Researcher: The target is the mannitol repressor, or possibly one domain of it, and the binder is a nanobody. What is the site like?

Target: MKELDEFIEANPHLKDFFPFLELLNKESHRGQVLISSSYLEEQLGQMLQAFFLKSPKAKKLVEGGYAPLQSFSARITTCFLLGLISEDERHDLDLIRDVRNEFAHKIHTTFETQCIASRCEQLKHQAFAEKDEVKMPAFAQFSTAATSLILHLVNRPHYVGKRRCEFQNWKY

Starting nanobody: EVQLVESGGGVVQPGGSLRLSCVASRIIVGLSYMAWYRQTPGNQRDWLATIALDGYKNYADSVKGRFTVSRDNAKNTVYLQMNSLRPEDTALYYCRDKNRDYWGQGTLVTVSS

Modelled complex:
Amino acid sequence: MKELDEFIEANPHLKDFFPFLELLNKESHRGQVLISSSYLEEQLGQMLQAFFLKSPKAKKLVEGGYAPLQSFSARITTCFLLGLISEDERHDLDLIRDVRNEFAHKIHTTFETQCIASRCEQLKHQAFAEKDEVKMPAFAQFSTAATSLILHLVNRPHYVGKRRCEFQNWKY
Amino acid sequence: EVQLVESGGGVVQPGGSLRLSCVASRIIVGLSYMAWYRQTPGNQRDWLATIALDGYKNYADSVKGRFTVSRDNAKNTVYLQMNSLRPEDTALYYCRDKNRDYWGQGTLVTVSS
Repeated sequence: MKELDEFIEANPHLKDFFPFLELLNKESHRGQVLISSSYLEEQLGQMLQAFFLKSPKAKKLVEGGYAPLQSFSARITTCFLLGLISEDERHDLDLIRDVRNEFAHKIHTTFETQCIASRCEQLKHQAFAEKDEVKMPAFAQFSTAATSLILHLVNRPHYVGKRRCEFQNWKY
Repeated sequence: EVQLVESGGGVVQPGGSLRLSCVASRIIVGLSYMAWYRQTPGNQRDWLATIALDGYKNYADSVKGRFTVSRDNAKNTVYLQMNSLRPEDTALYYCRDKNRDYWGQGTLVTVSS
């Protein structure tokens, strides 16, 4: 109770998150992959705009049909190289992107598909089955990692904004 | 400090039912893999059930069909509903946060005539 109340006060967006997750769980596995990955992609774009110099050029770089940083891959790599996400976060975001790409482009993809199951097993943001435990299915591994990353990144643009790039006075 | 407090144990006859509760502090149960275990004297803890963040539930074969794990995120509580209890279910029952490896103190269940 106290910890949940304090957590929600610090992260008011999360009050609605659990009801949202329950509704999301009623979508097809494909729908859940696409929705969660789209959320993560959007959060990375917001992080980049919170970090870059305050300029209309930042939005043009990140959003729009020809923006160089429009793609999930470009956003993941750029956030990582700027130090805005950790190596473990980058690792799992790359795997989530790969899973999203399979579901978006191949109508027969399921969580029993070998390349999907293999990628889900590599996700770091999960609790692995111990010796005597039944392994979680690939979808639960994916959902746990995606949910964990959403929670890690929901406030990240706010903290990144405190470290926004500034114009420098270069003498030369 | 993380605390997991189990309750709901007691003495019950074979075939009876109990519901165990695990109230958490300093963690959010809906953001963790939460699991139930049991232990008899001189033995290792046996895994019983896990509930994942998305609500997916896994069970050990020995309890599947008789035990149900669930949670109430608003109360920050995980439950273990135990039905059709047998004398061999007599044990100390523990709740665990698998992500952070925290354990409760346990609650005793005794199934006897």

Modeller: It combines a helical surface, including target F7, F18, T144 and L151, with a loop carrying target F128 and the acidic E130 and E133. Numbering is sequential along each chain, without an antibody scheme. Every structure and effect on binding here is a computational prediction, not an experimental measurement.

Researcher: Call the best design so far the template. What does the first round, N58Q in CDR2, do to it?

Modeller: The change is disfavored by the calculation. N58 hydrogen-bonds to the target's V134 backbone and rests against V134 and M136. The longer glutamine may fit poorly, but the variant cannot be placed reliably.

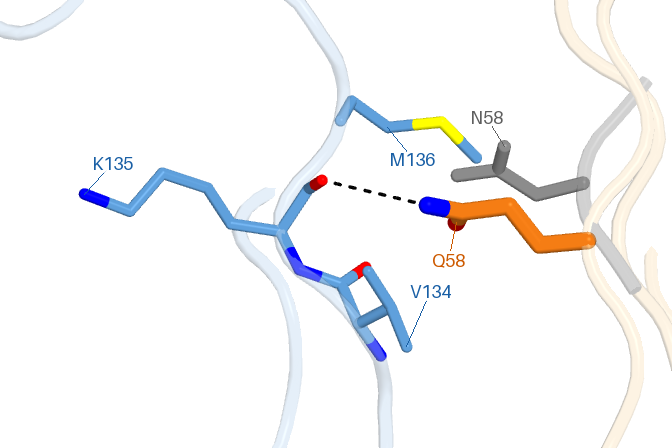
N58Q beside target V134 and M136, with the old side chain gray, the new one orange and target residues blue. In every panel, a dashed line is a polar contact in that particular model; the description keeps to bonds found in a majority of the models.

Researcher: What about R96W in CDR3?

Modeller: It is predicted to be harmful. Arginine forms a salt bridge with target E130, which the uncharged tryptophan only grazes. Binder Y37 and K98 also lose their bonds to target E133, suggesting a wider disturbance along the acidic loop.

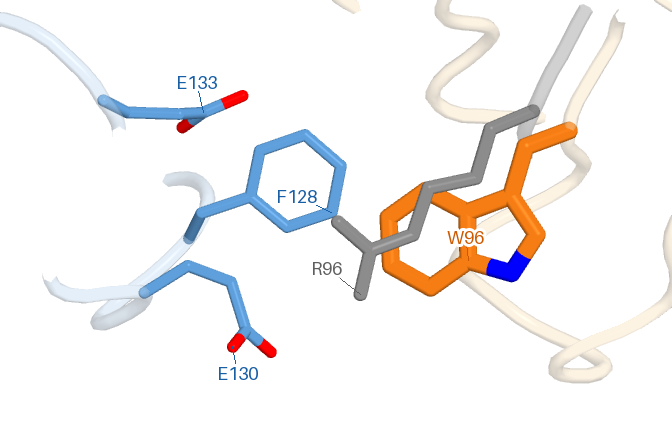
R96W with target F128, E130 and E133.

Researcher: And L31W in CDR1?

Modeller: That is expected to reduce affinity sharply. Leucine nestles against the target's hydrophobic F7, F18 and L151. Tryptophan may be too bulky there, though no dependable pose emerges to confirm it.

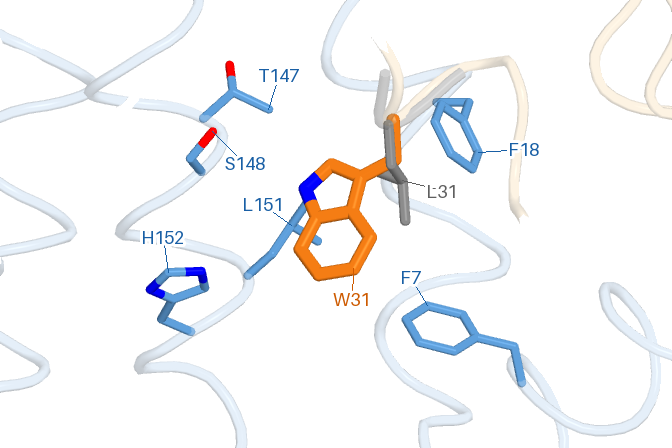
L31W laid onto the earlier pose, near target F7, F18 and L151.

Researcher: How does R26Y/K98N, spanning CDR1 and CDR3, fare?

Modeller: The calculation strongly disfavors it. In the template, R26 makes a backbone hydrogen bond with target E3, while K98 bonds to the target's F128 backbone and pairs with its E133. Losing that charge pair could matter, but the variant's placement is uncertain and the changes cannot be separated.

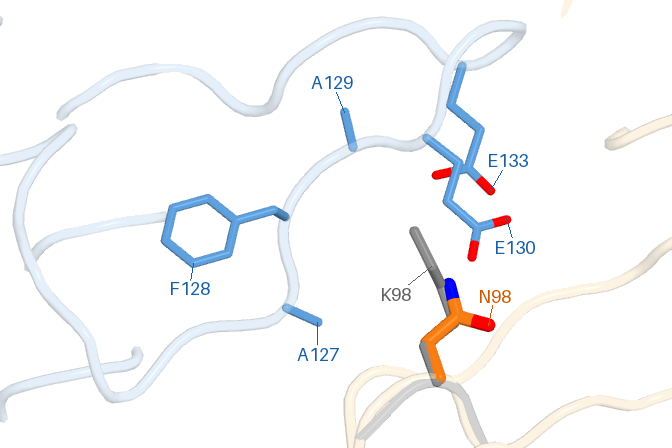
K98N laid onto the earlier pose, near target F128, E130 and E133.

Researcher: What of L53F/R96P, in CDR2 and CDR3?

Modeller: This pair is computed to be very unfavorable. L53 lies against target T147, and proline cannot replace R96's salt bridge to target E130. With no trustworthy structure, either change could be responsible. The starting design remains the template.

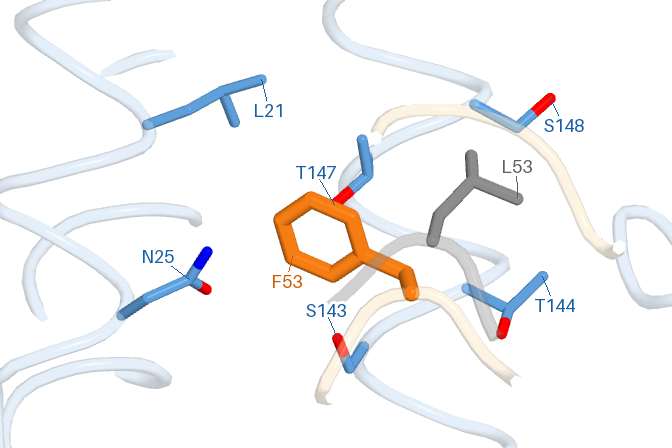
L53F near target S143, T144 and T147.

Researcher: The next round is R26G/Y33N, both in CDR1.

Modeller: Together they are predicted to be helpful, and both enter the template. Position 26 gives up its bond to target E3 and just brushes F7. Y33 leans on target A127 and T144; the smaller N33 keeps the first contact and hydrogen-bonds to the threonine, which may contribute. Elsewhere, binder I28 and Y37 gain contacts while L31 and D54 lose some.

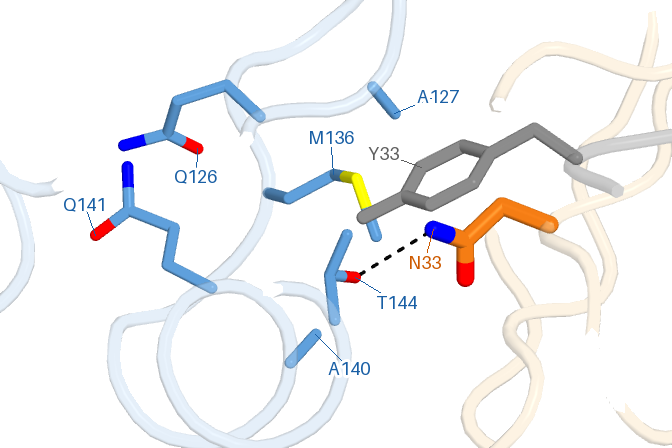
Y33N near target A127 and T144.

Researcher: What does L53D do on that template?

Modeller: A large reduction in affinity is expected. Leucine now covers target S143, T144 and T147. The variant has no reliable pose, but burying a charge in place of that nonpolar side chain is plausibly costly.

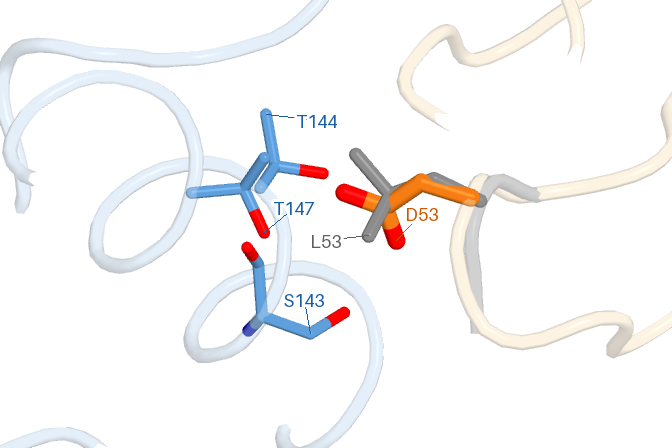
L53D laid onto the earlier pose, beside target S143, T144 and T147.

Researcher: And next door, D54N?

Modeller: It is favored by the calculation and carried forward. Aspartate touches target F139 and A140. With the change the pose shifts, and asparagine makes a backbone hydrogen bond with target N25, bonds to S143, and sits against S143, T144 and T147. A neutral amide probably suits this uncharged, polar patch better. Binder G26 regains the bond to target E3, although binder N33 loses its bond to target T144.

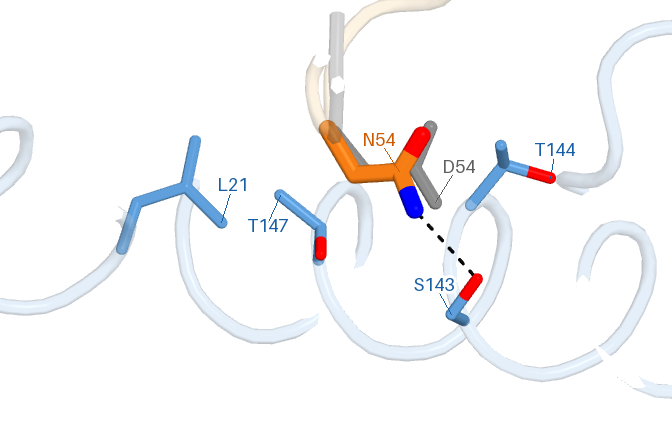
D54N near target S143, T144 and T147, with the old binder laid onto the new pose.

Researcher: How about N99D in CDR3?

Modeller: It is predicted to be harmless but brings no gain, so N99 stays. Neither side chain makes lasting contact with the target.

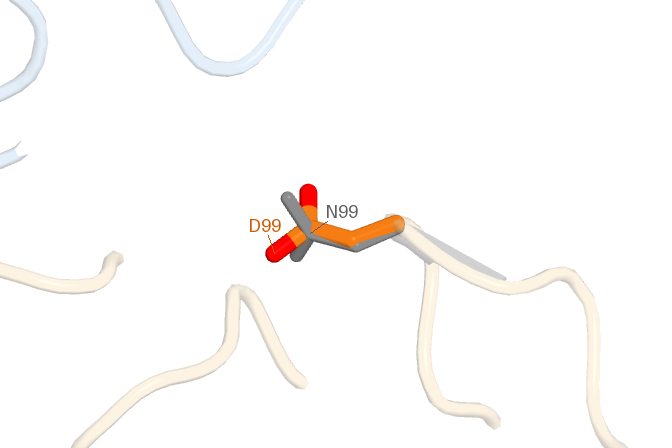
N99D, with no target residue close enough to draw.

Researcher: What happens with N54K/R96K?

Modeller: The pair is strongly disfavored by the calculation. K54 retains much the same partners as asparagine, but K96 fails to hold arginine's salt bridge to target E130. That loss may be the cause, as may placing a charge at 54; this round cannot distinguish them.

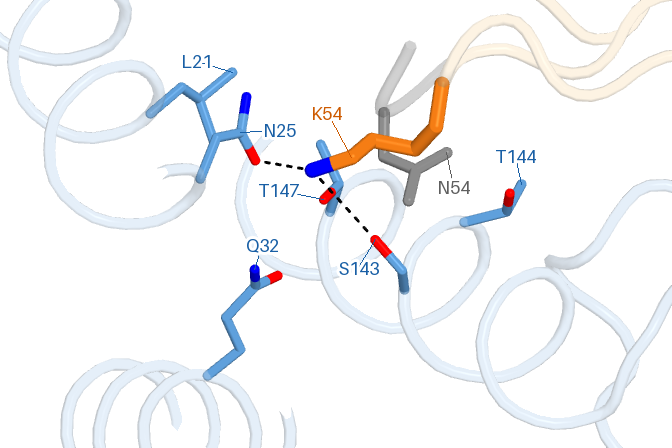
N54K among target N25, S143, T144 and T147.

Researcher: Back at position 58, what does N58M do?

Modeller: It is computed to be about neutral, and the template keeps N58. Methionine loses the hydrogen bond to the target's V134 backbone but lies against both V134 and M136. Nonpolar packing may compensate, in a way the more polar glutamine perhaps could not.

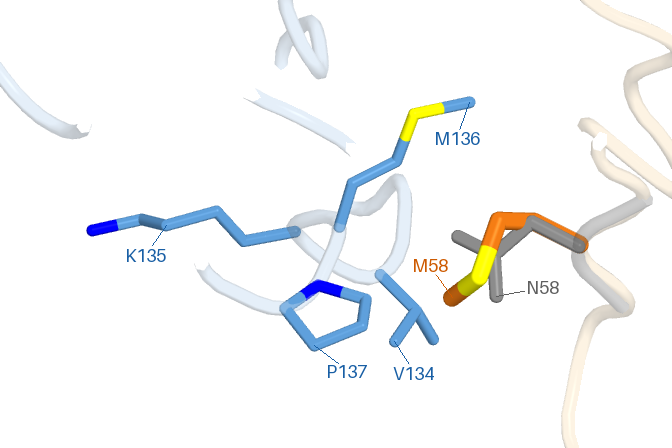
N58M beside target V134 and M136.

Researcher: And G26T/N58D?

Modeller: This combination is predicted to be very harmful. The pose moves, T26 loses the backbone bond with target E3, and D58 only skims target V134, without asparagine's hydrogen bond or its contact with M136. An acid may be unwelcome near the acidic loop, but neither change is tested alone.

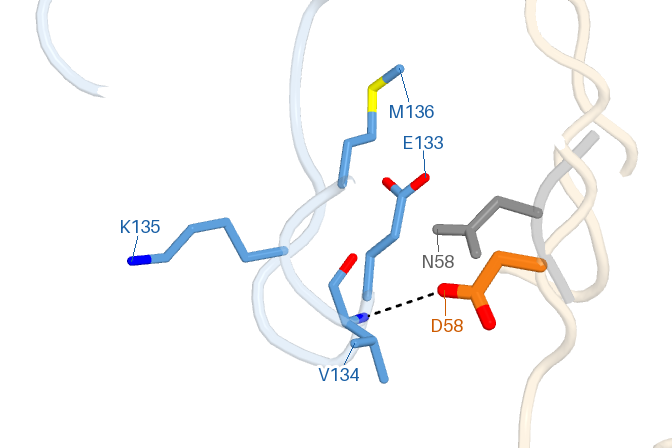
N58D near target E133, V134 and M136.

Researcher: What if G26R restores the original arginine?

Modeller: Affinity is expected to stay about the same, so G26 remains. The backbone bond to target E3 disappears and arginine finds no steady partner. This hints that Y33N drives the earlier paired gain, though the template has since acquired N54.

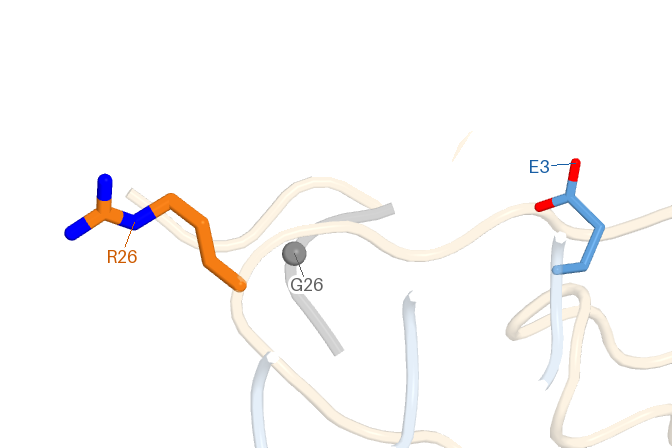
G26R with target E3.

Researcher: What comes of Y56M in CDR2?

Modeller: It is expected to enhance affinity and joins the template. Tyrosine lies against target M136, P137 and A140, whereas methionine reaches F128, F139, A140 and T144. Its flexible chain seems to fit better between loop and helix. Binder T50 also gains contact with target F128, and framework Y37 switches its hydrogen bond from target E133 to E130.

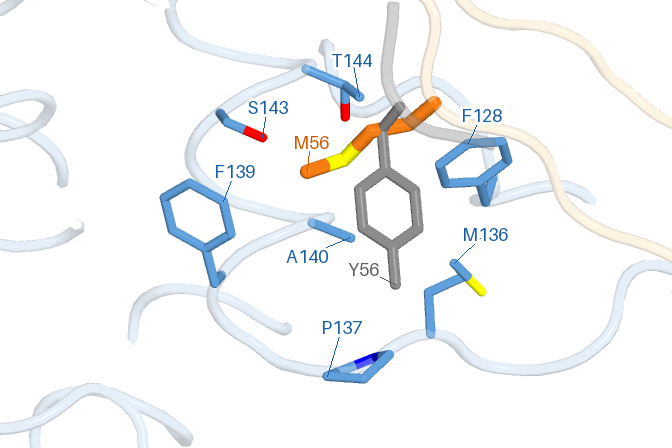
Y56M among target F128, M136, F139, A140 and T144.

Researcher: And M56F at the same position?

Modeller: The calculation disfavors it. Phenylalanine touches target F139, A140 and S143 but misses F128 and T144, and binder T50 loses its contact with target F128. Both aromatic residues trail methionine, suggesting that shape matters beyond hydrophobicity.

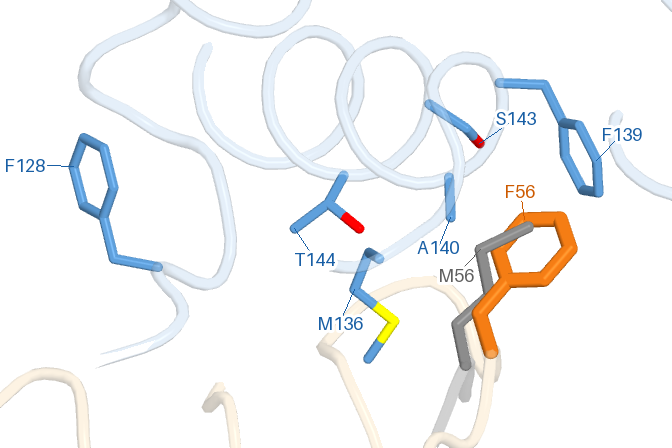
M56F near target F128, F139, A140 and S143.

Researcher: How does T50S, also in CDR2, compare?

Modeller: It is computed to be unfavorable. Serine, like threonine, contacts target F128 and hydrogen-bonds to E133, so its own contacts do not explain the result. The only loss seen is binder K98's packing against target E130.

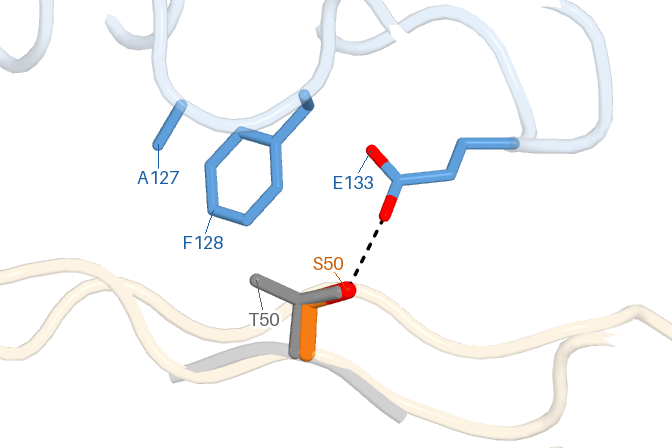
T50S beside target A127, F128 and E133.

Researcher: Which design is best overall?

Modeller: The one carrying R26G/Y33N/D54N/Y56M. The calculation strongly favors it over the start, and its interface is predicted with confidence.

Final nanobody: EVQLVESGGGVVQPGGSLRLSCVASGIIVGLSNMAWYRQTPGNQRDWLATIALNGMKNYADSVKGRFTVSRDNAKNTVYLQMNSLRPEDTALYYCRDKNRDYWGQGTLVTVSS

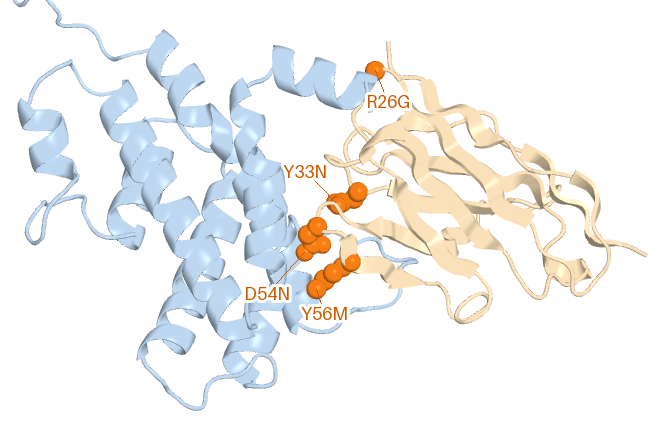
The whole final complex, with the target pale blue, the binder pale orange and side chains that differ from the start as orange spheres.

Researcher: So what does this target want from a binder?

Modeller: On the helices, the predictions favor medium-sized aliphatic side chains: binder L31 against target F7, F17, F18 and L151, with binder I28 and L53 covering neighboring surface. They prefer a neutral amide at binder 54, bonding to target S143, probably asparagine over tyrosine at 33, and flexible methionine at 56, reaching target F128 and F139.

At the acidic loop, they favor keeping binder R96 and K98 paired with target E130 and E133, supported by binder Y37, W47 and T50. Binder position 58 accepts asparagine or methionine, while 26 tolerates glycine or arginine and 99 asparagine or aspartate.

The predictions argue against tryptophan at binder 31 or 96, aspartate at 53, aromatic rings at 56, serine at 50 and glutamine at 58. Lysine at 54, aspartate at 58 and the other replacements of R96 or K98 also look risky, though that evidence comes only from paired changes.